The starting design is a nanobody against a bacterial pyrimidine/purine nucleoside phosphorylase, and it sits on a patch of strands and their neighboring loops. The effects on binding described here, like the structures, are computed rather than measured.

Target sequence: MDFTNATIIKKANVYFDGKVSSRTVVLPSGERKTLGFMMPGEYVFGTDAPELMELLAGQAEVRLKEEDPPKTYREGDTFSVPGKSSYSIRAITCLDYCCSYL

Starting nanobody: QVQLVESGGGLVQPGGSLRLSCVDSRSITNIYSMNWYRQAPGKERELVAALFSNGYTRYADSVKGRFTISRDNAKNTVYLQMRDLKPEDTAVYYCNLQILNDYDENPWGQGTQVTVSS

Folding the sequences together gives this model.
Amino acid sequence: MDFTNATIIKKANVYFDGKVSSRTVVLPSGERKTLGFMMPGEYVFGTDAPELMELLAGQAEVRLKEEDPPKTYREGDTFSVPGKSSYSIRAITCLDYCCSYL
Amino acid sequence: QVQLVESGGGLVQPGGSLRLSCVDSRSITNIYSMNWYRQAPGKERELVAALFSNGYTRYADSVKGRFTISRDNAKNTVYLQMRDLKPEDTAVYYCNLQILNDYDENPWGQGTQVTVSS
Repeated sequence: MDFTNATIIKKANVYFDGKVSSRTVVLPSGERKTLGFMMPGEYVFGTDAPELMELLAGQAEVRLKEEDPPKTYREGDTFSVPGKSSYSIRAITCLDYCCSYL
Repeated sequence: QVQLVESGGGLVQPGGSLRLSCVDSRSITNIYSMNWYRQAPGKERELVAALFSNGYTRYADSVKGRFTISRDNAKNTVYLQMRDLKPEDTAVYYCNLQILNDYDENPWGQGTQVTVSS
């Protein structure tokens, strides 16, 4: 679903030597999302607020806890990450994603 | 470019302890995470521990419960306290800072050798 009337923060969020980047959008409701891209690779992210990750394109393996077996996600899939936590993600391909901060 | 300096490596017997230190001489701000990686001969570099700016930590499964990452902000120093060391922990240990919105390469240290052997 496309966003309408959103505020787009022009400066990118850049992580991991540029291998992960995103832009923040703020909806009229005040909801905050990031539209991001990841190059193939392995990354670890920390969370403050709970997050809903939506894969718009690509394929990834995700572990919410390091001891968990990885779970594969593809285009159209979503996964939730608890707040005050972390996750690891292996971008098997380049990833196009939307992250919602709840 | 910021240079990180690791210290505290050495030779230790199985079951022993070491504390690694990493000094950030330039007091970098906007750090996203502070990390320890390790690389054994012939292996890929792997994440050992991460400390995020909000205080949460994550550990590789193989070191969980034995290693602790921490920071002393007054000394701009990141530590890795290693306990119950095992031969498979033998590697060069590197510290790394991931800096939010830095378009230069994130800094790495030169590495410090840890060897666990009788």

Numbering runs sequentially along each chain, not by an antibody scheme. The nanobody's CDR2 covers the target's V44 to D48 and K84 to S88, with binder R58 making hydrogen bonds to that second stretch and a salt bridge to target E66. CDR3 lies along target V14 to D17, while Y32 in CDR1 reaches both target Y15 and the F45/G46 strand. From the framework, L47 rests on target V44, and K64 pairs with target E67.

## Mutant 1: Y56R

In the prediction, Y56R in CDR2 neither helps nor hurts binding. The tyrosine lies against target K84, and arginine keeps that contact while adding a hydrogen bond to the K84 backbone. Placing a positive charge beside a lysine may offset the gain. Y56 stays.

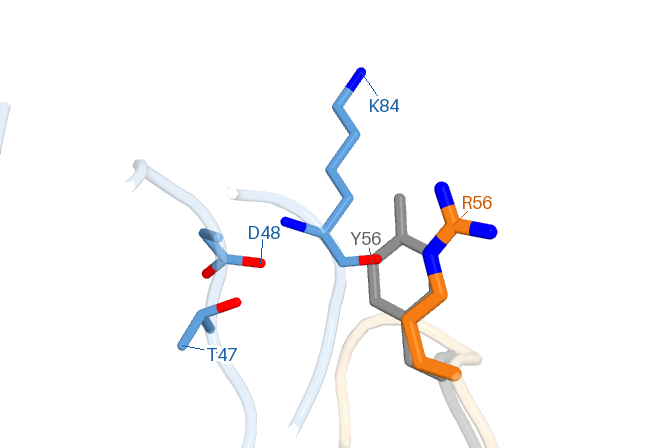
Y56R near target T47, D48 and K84, with the old side chain in gray, the new one in orange and target residues in blue. Each close-up shows one of several predicted models, with close polar atoms joined by dashes; the text counts only contacts that most of the models share.

## Mutant 2: N101Y

With N101Y in CDR3, predicted binding suffers. Asparagine hydrogen-bonds to the target's V14 backbone through both its main chain and its side chain. Tyrosine gives up those bonds to lean on target K11, A12 and N13, and binder Y32 loses touch with target F45. The new packing seems a poor trade for backbone pairing, so N101 is kept.

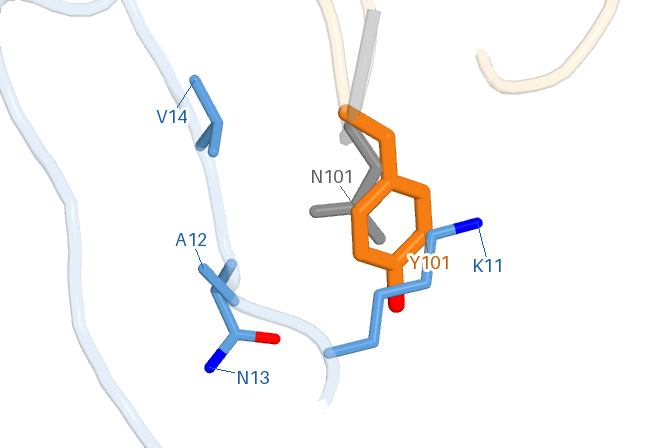
N101Y with target K11, A12, N13 and V14.

## Mutant 3: F52W

After F52W in CDR2, the computed affinity is higher. Both rings cover target V44, F45, G46 and S86, though binder Y32 no longer reaches F45. Glycine has no side chain, so the larger indole plausibly covers the open surface over G46 more fully. This becomes the running best.

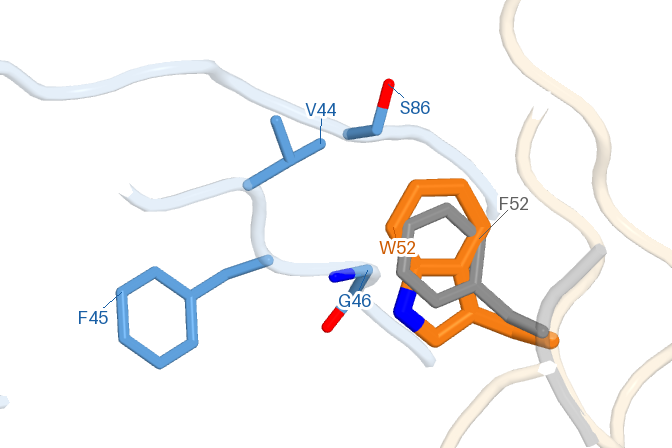
F52W with target V44, F45, G46 and S86.

## Mutant 4: N54Y

In the modelled complex, the N54Y variant binds less favorably than the running best. This CDR2 asparagine hydrogen-bonds to target D48 and the T47 backbone. Tyrosine keeps the T47 bond, adds one to the S85 backbone and spreads over G46, T47, D48 and K84, but loses the D48 bond. A compact donor beside that carboxylate may matter more than extra coverage. N54 stays.

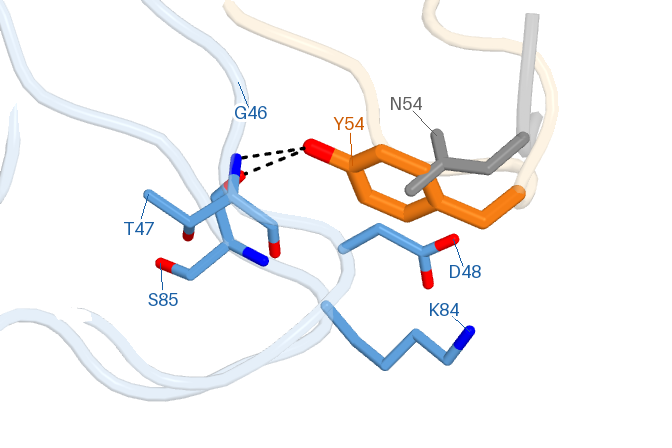
N54Y with target G46, T47, D48, K84 and S85.

## Mutant 5: W52R

If you make W52R, predicted binding goes down sharply. Tryptophan's seat on target V44, F45, G46 and S86 is replaced by an arrangement too uncertain to read contacts from. A flexible, charged chain probably cannot stand in for a flat ring on this uncharged patch, so W52 remains.

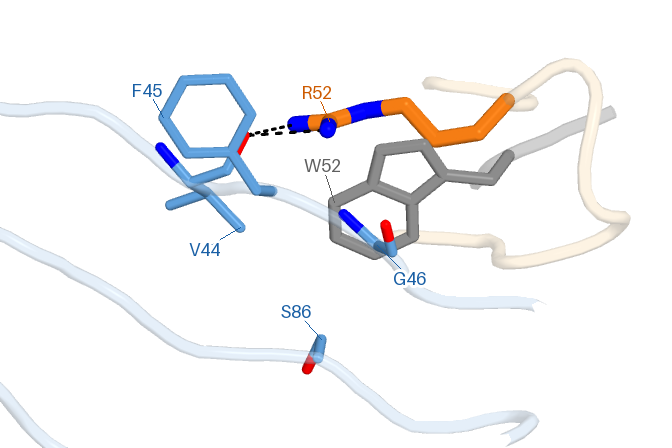
W52R with target V44, F45, G46 and S86.

## Mutant 6: Y103F

Y103F in CDR3 is predicted neither to help nor to hurt binding. Either ring rests against target V14, which suggests the hydroxyl adds little to this hydrophobic contact. The running best keeps Y103.

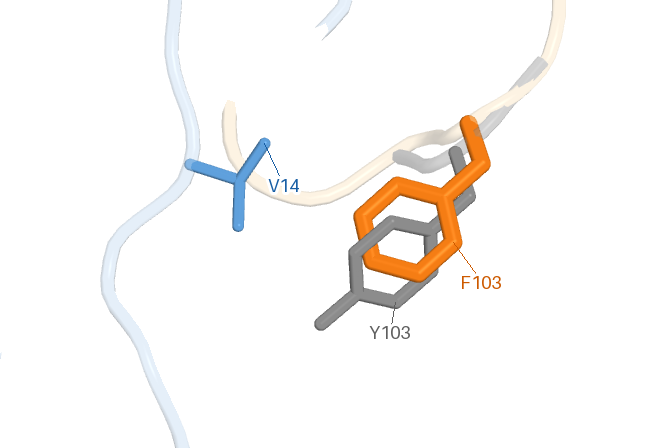
Y103F beside target V14.

## Mutant 7: Y32E

With Y32E in CDR1, modelled binding suffers. Tyrosine lies against target Y15 and hydrogen-bonds to the G46 backbone, whereas glutamate only grazes Y15. Binder Y103 gains contact with target K11 and a bond to the A12 backbone, while binder N106 stops nestling against target D17. That rearrangement apparently fails to cover the loss, and Y32 stays.

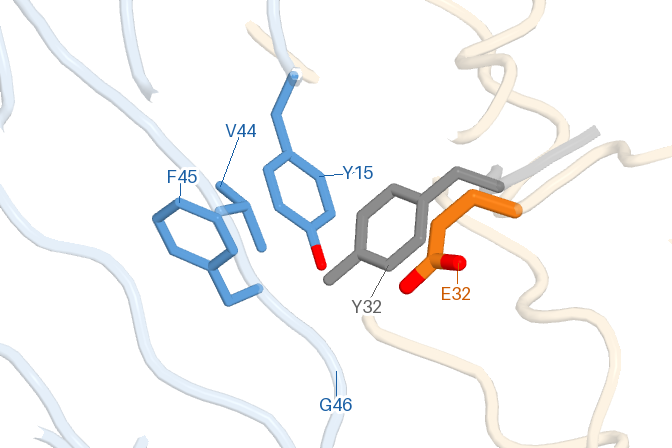
Y32E with target Y15, V44, F45 and G46.

## Mutant 8: T57A

After T57A in CDR2, the expected affinity is higher. Neither threonine nor alanine holds a lasting contact with the target, so the contacts don't explain it. An indirect effect on binder neighbors Y56 and R58 is only a guess. A57 joins W52 in the running best.

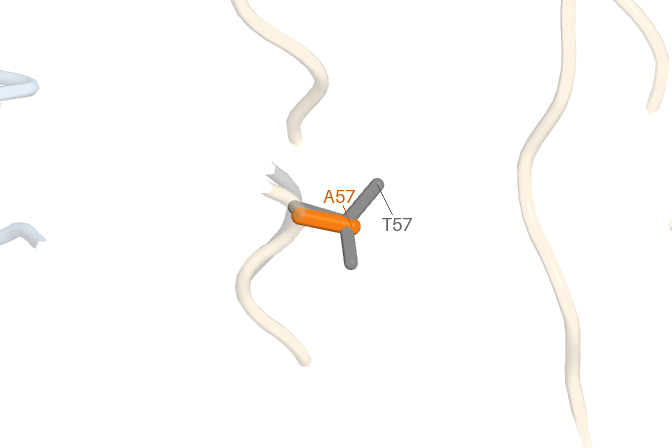
T57A, with no target residue close enough to draw.

## Mutant 9: L100E

In the computed complex, the L100E variant binds about as favorably as the running best. This CDR3 leucine sits against target Y15, and glutamate keeps the contact while adding a hydrogen bond to it. The cost of stripping water from a carboxylate may cancel that benefit. L100 is retained.

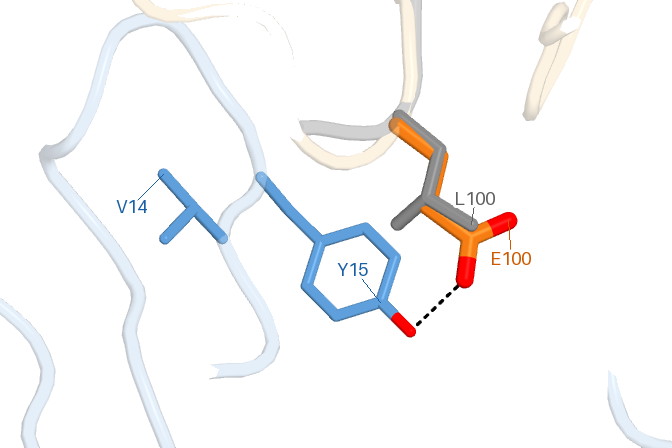
L100E with target V14 and Y15.

## Mutant 10: E105G

If you make E105G in CDR3, predicted binding stays put. Glutamate and glycine both just brush target D17, so removing an acid near another acid brings no evident reward. The swap is not carried forward.

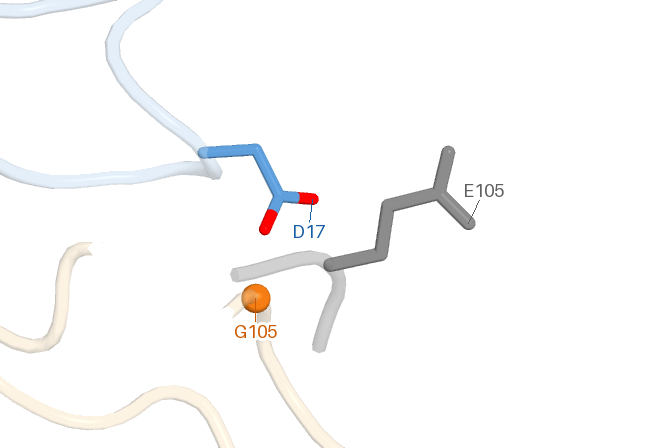
E105G near target D17.

## Mutant 11: Y32D

By the prediction, Y32D neither helps nor hurts binding. Like glutamate, aspartate loses the bond to target G46 and hardly reaches Y15. This time, though, binder Q98 picks up contact with Y15 and a hydrogen bond to the target's F16 backbone, which may compensate. The running best keeps Y32.

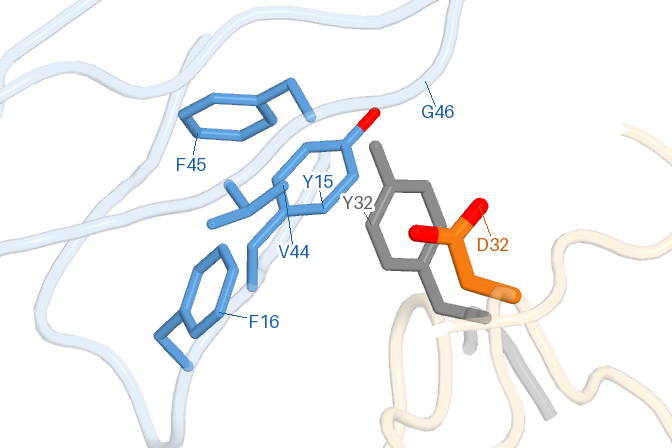
Y32D with target Y15, F16, V44, F45 and G46.

## Mutant 12: L100Q

As for L100Q, computed binding is essentially unaffected. Glutamine keeps leucine's contact with target Y15 and adds a hydrogen bond, just as glutamate does. Since the neutral version gains nothing either, charge alone cannot explain the earlier tie; contact with the ring may be all this position needs. L100 stays.

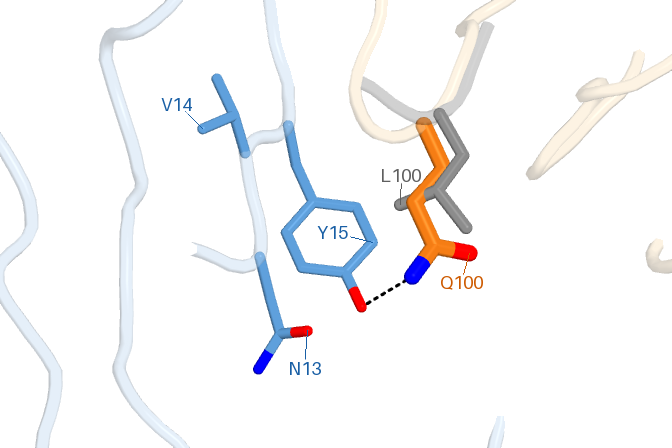
L100Q with target N13, V14 and Y15.

## Mutant 13: D102Y

After D102Y in CDR3, the predicted affinity is higher. Aspartate has no persistent target contact, and tyrosine only skims target V14. So faint a touch explains little, and shedding a charge or changing the loop's preferred shape could also contribute. The running best now carries W52, A57 and Y102.

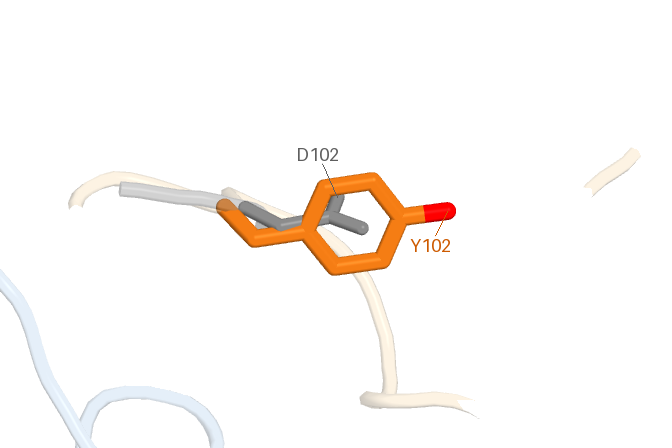
D102Y, with no target residue close enough to draw.

## Mutant 14: Y56F

In the modelled complex, the Y56F variant binds about as favorably as the running best. By now Y56 lies along target K84, S85 and S86, and phenylalanine covers the same stretch. The hydroxyl looks dispensable, but with nothing gained, Y56 stays.

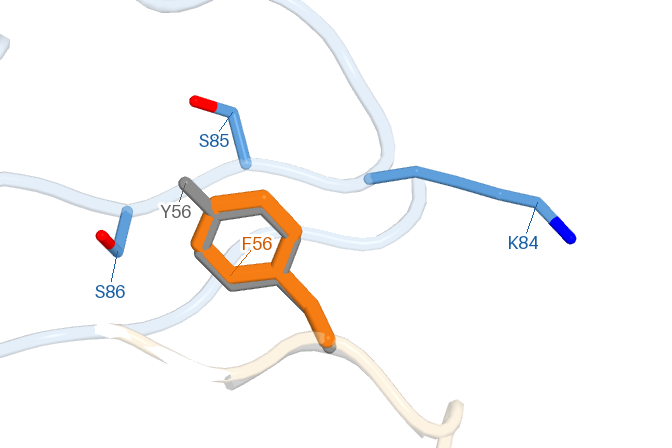
Y56F with target K84, S85 and S86.

## Mutant 15: N101V

If you make N101V, predicted binding drops steeply. Asparagine's bonds to the target's V14 backbone disappear, and valine finds no stable contact. The loop seems to shift: binder Y102 settles against target K11 and V14 and bonds to the A12 backbone, while binder Y103 leaves V14. Together with N101Y, this suggests the asparagine holds CDR3 in register, and it is kept.

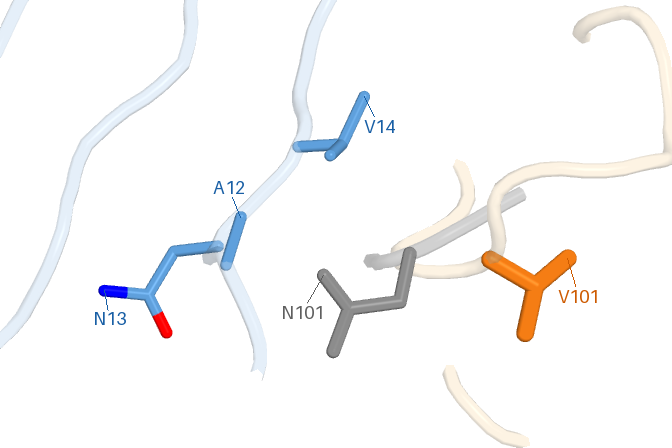
N101V with target A12, N13 and V14.

## Mutant 16: Y32K

Y32K is predicted to hurt binding badly. Where tyrosine links target Y15 to the G46 backbone, the lysine mutant gives no trustworthy placement, so there are no new contacts to interpret. The swap is dropped.

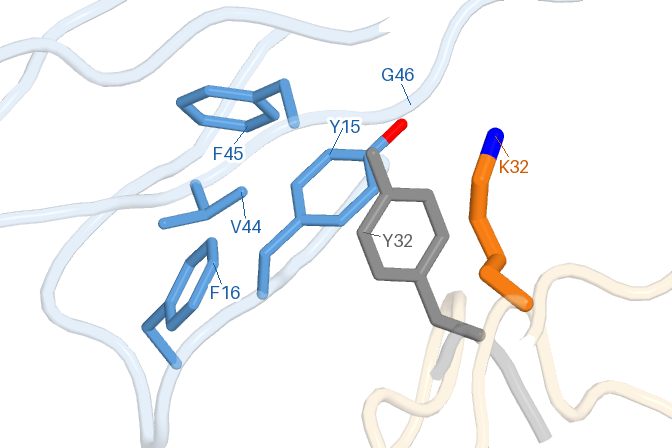
Y32K with target Y15, F16, V44, F45 and G46.

## Mutant 17: Y32Q

With Y32Q, modelled binding suffers heavily. Glutamine still lies against target Y15 but lacks the aromatic ring and the bond to the G46 backbone. Losing that link is a plausible cost unless something compensates, as Q98 may with aspartate, though the contacts don't explain why glutamine fares so poorly. Y32 stays.

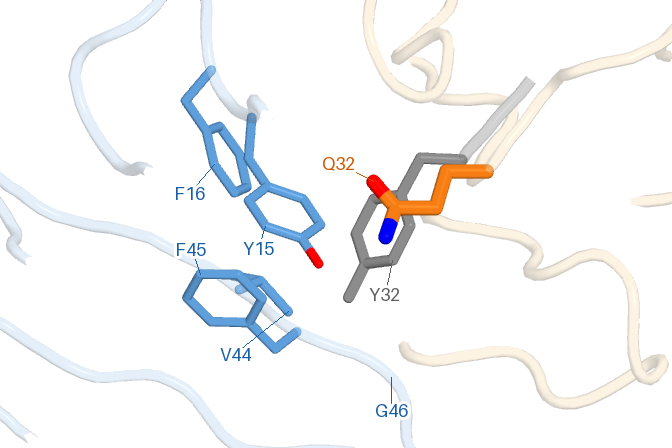
Y32Q with target Y15, F16, V44, F45 and G46.

## The final design

The overall best carries F52W, T57A and D102Y. It is predicted to bind far better than the start, and its interface is modelled with confidence.

Final nanobody: QVQLVESGGGLVQPGGSLRLSCVDSRSITNIYSMNWYRQAPGKERELVAALWSNGYARYADSVKGRFTISRDNAKNTVYLQMRDLKPEDTAVYYCNLQILNYYDENPWGQGTQVTVSS

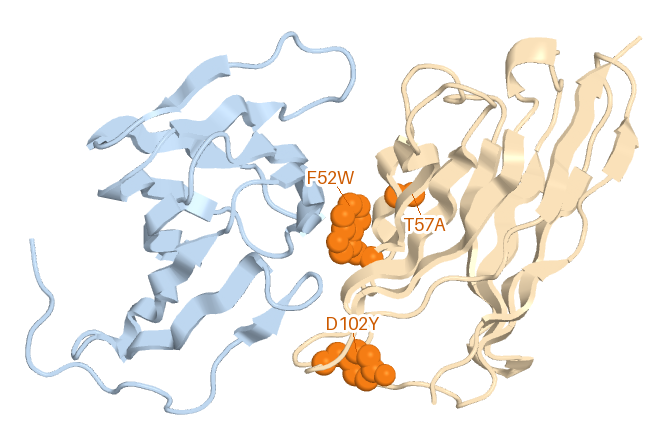
The whole final complex, with the target in pale blue, the binder in pale orange and side chains that differ from the start as orange spheres.

## What this target wants

The predictions favor a large aromatic at binder position 52, tryptophan over phenylalanine, covering target V44, F45, G46 and S86. They favor asparagine at 101 to pair with the target's V14 backbone, and at 54 to bond with target T47 and D48. Tyrosine is the safest choice at 32, linking target Y15 and G46; only aspartate matches it among the swaps tried. Binder R58, K64 and N106 keep polar contacts with target E66, E67 and D17, respectively, but no mutant tests them.

Alanine at 57 and tyrosine at 102 are also favored, for reasons the contacts leave unclear. Positions 56, 100, 103 and 105 tolerate the swaps tried, and added hydrogen bonds at 56 and 100 bring no predicted gain. On these predictions, avoid arginine at 52, lysine, glutamine or glutamate at 32, and trading the hydrogen bonds of N54 or N101 for ring bulk or hydrophobic surface.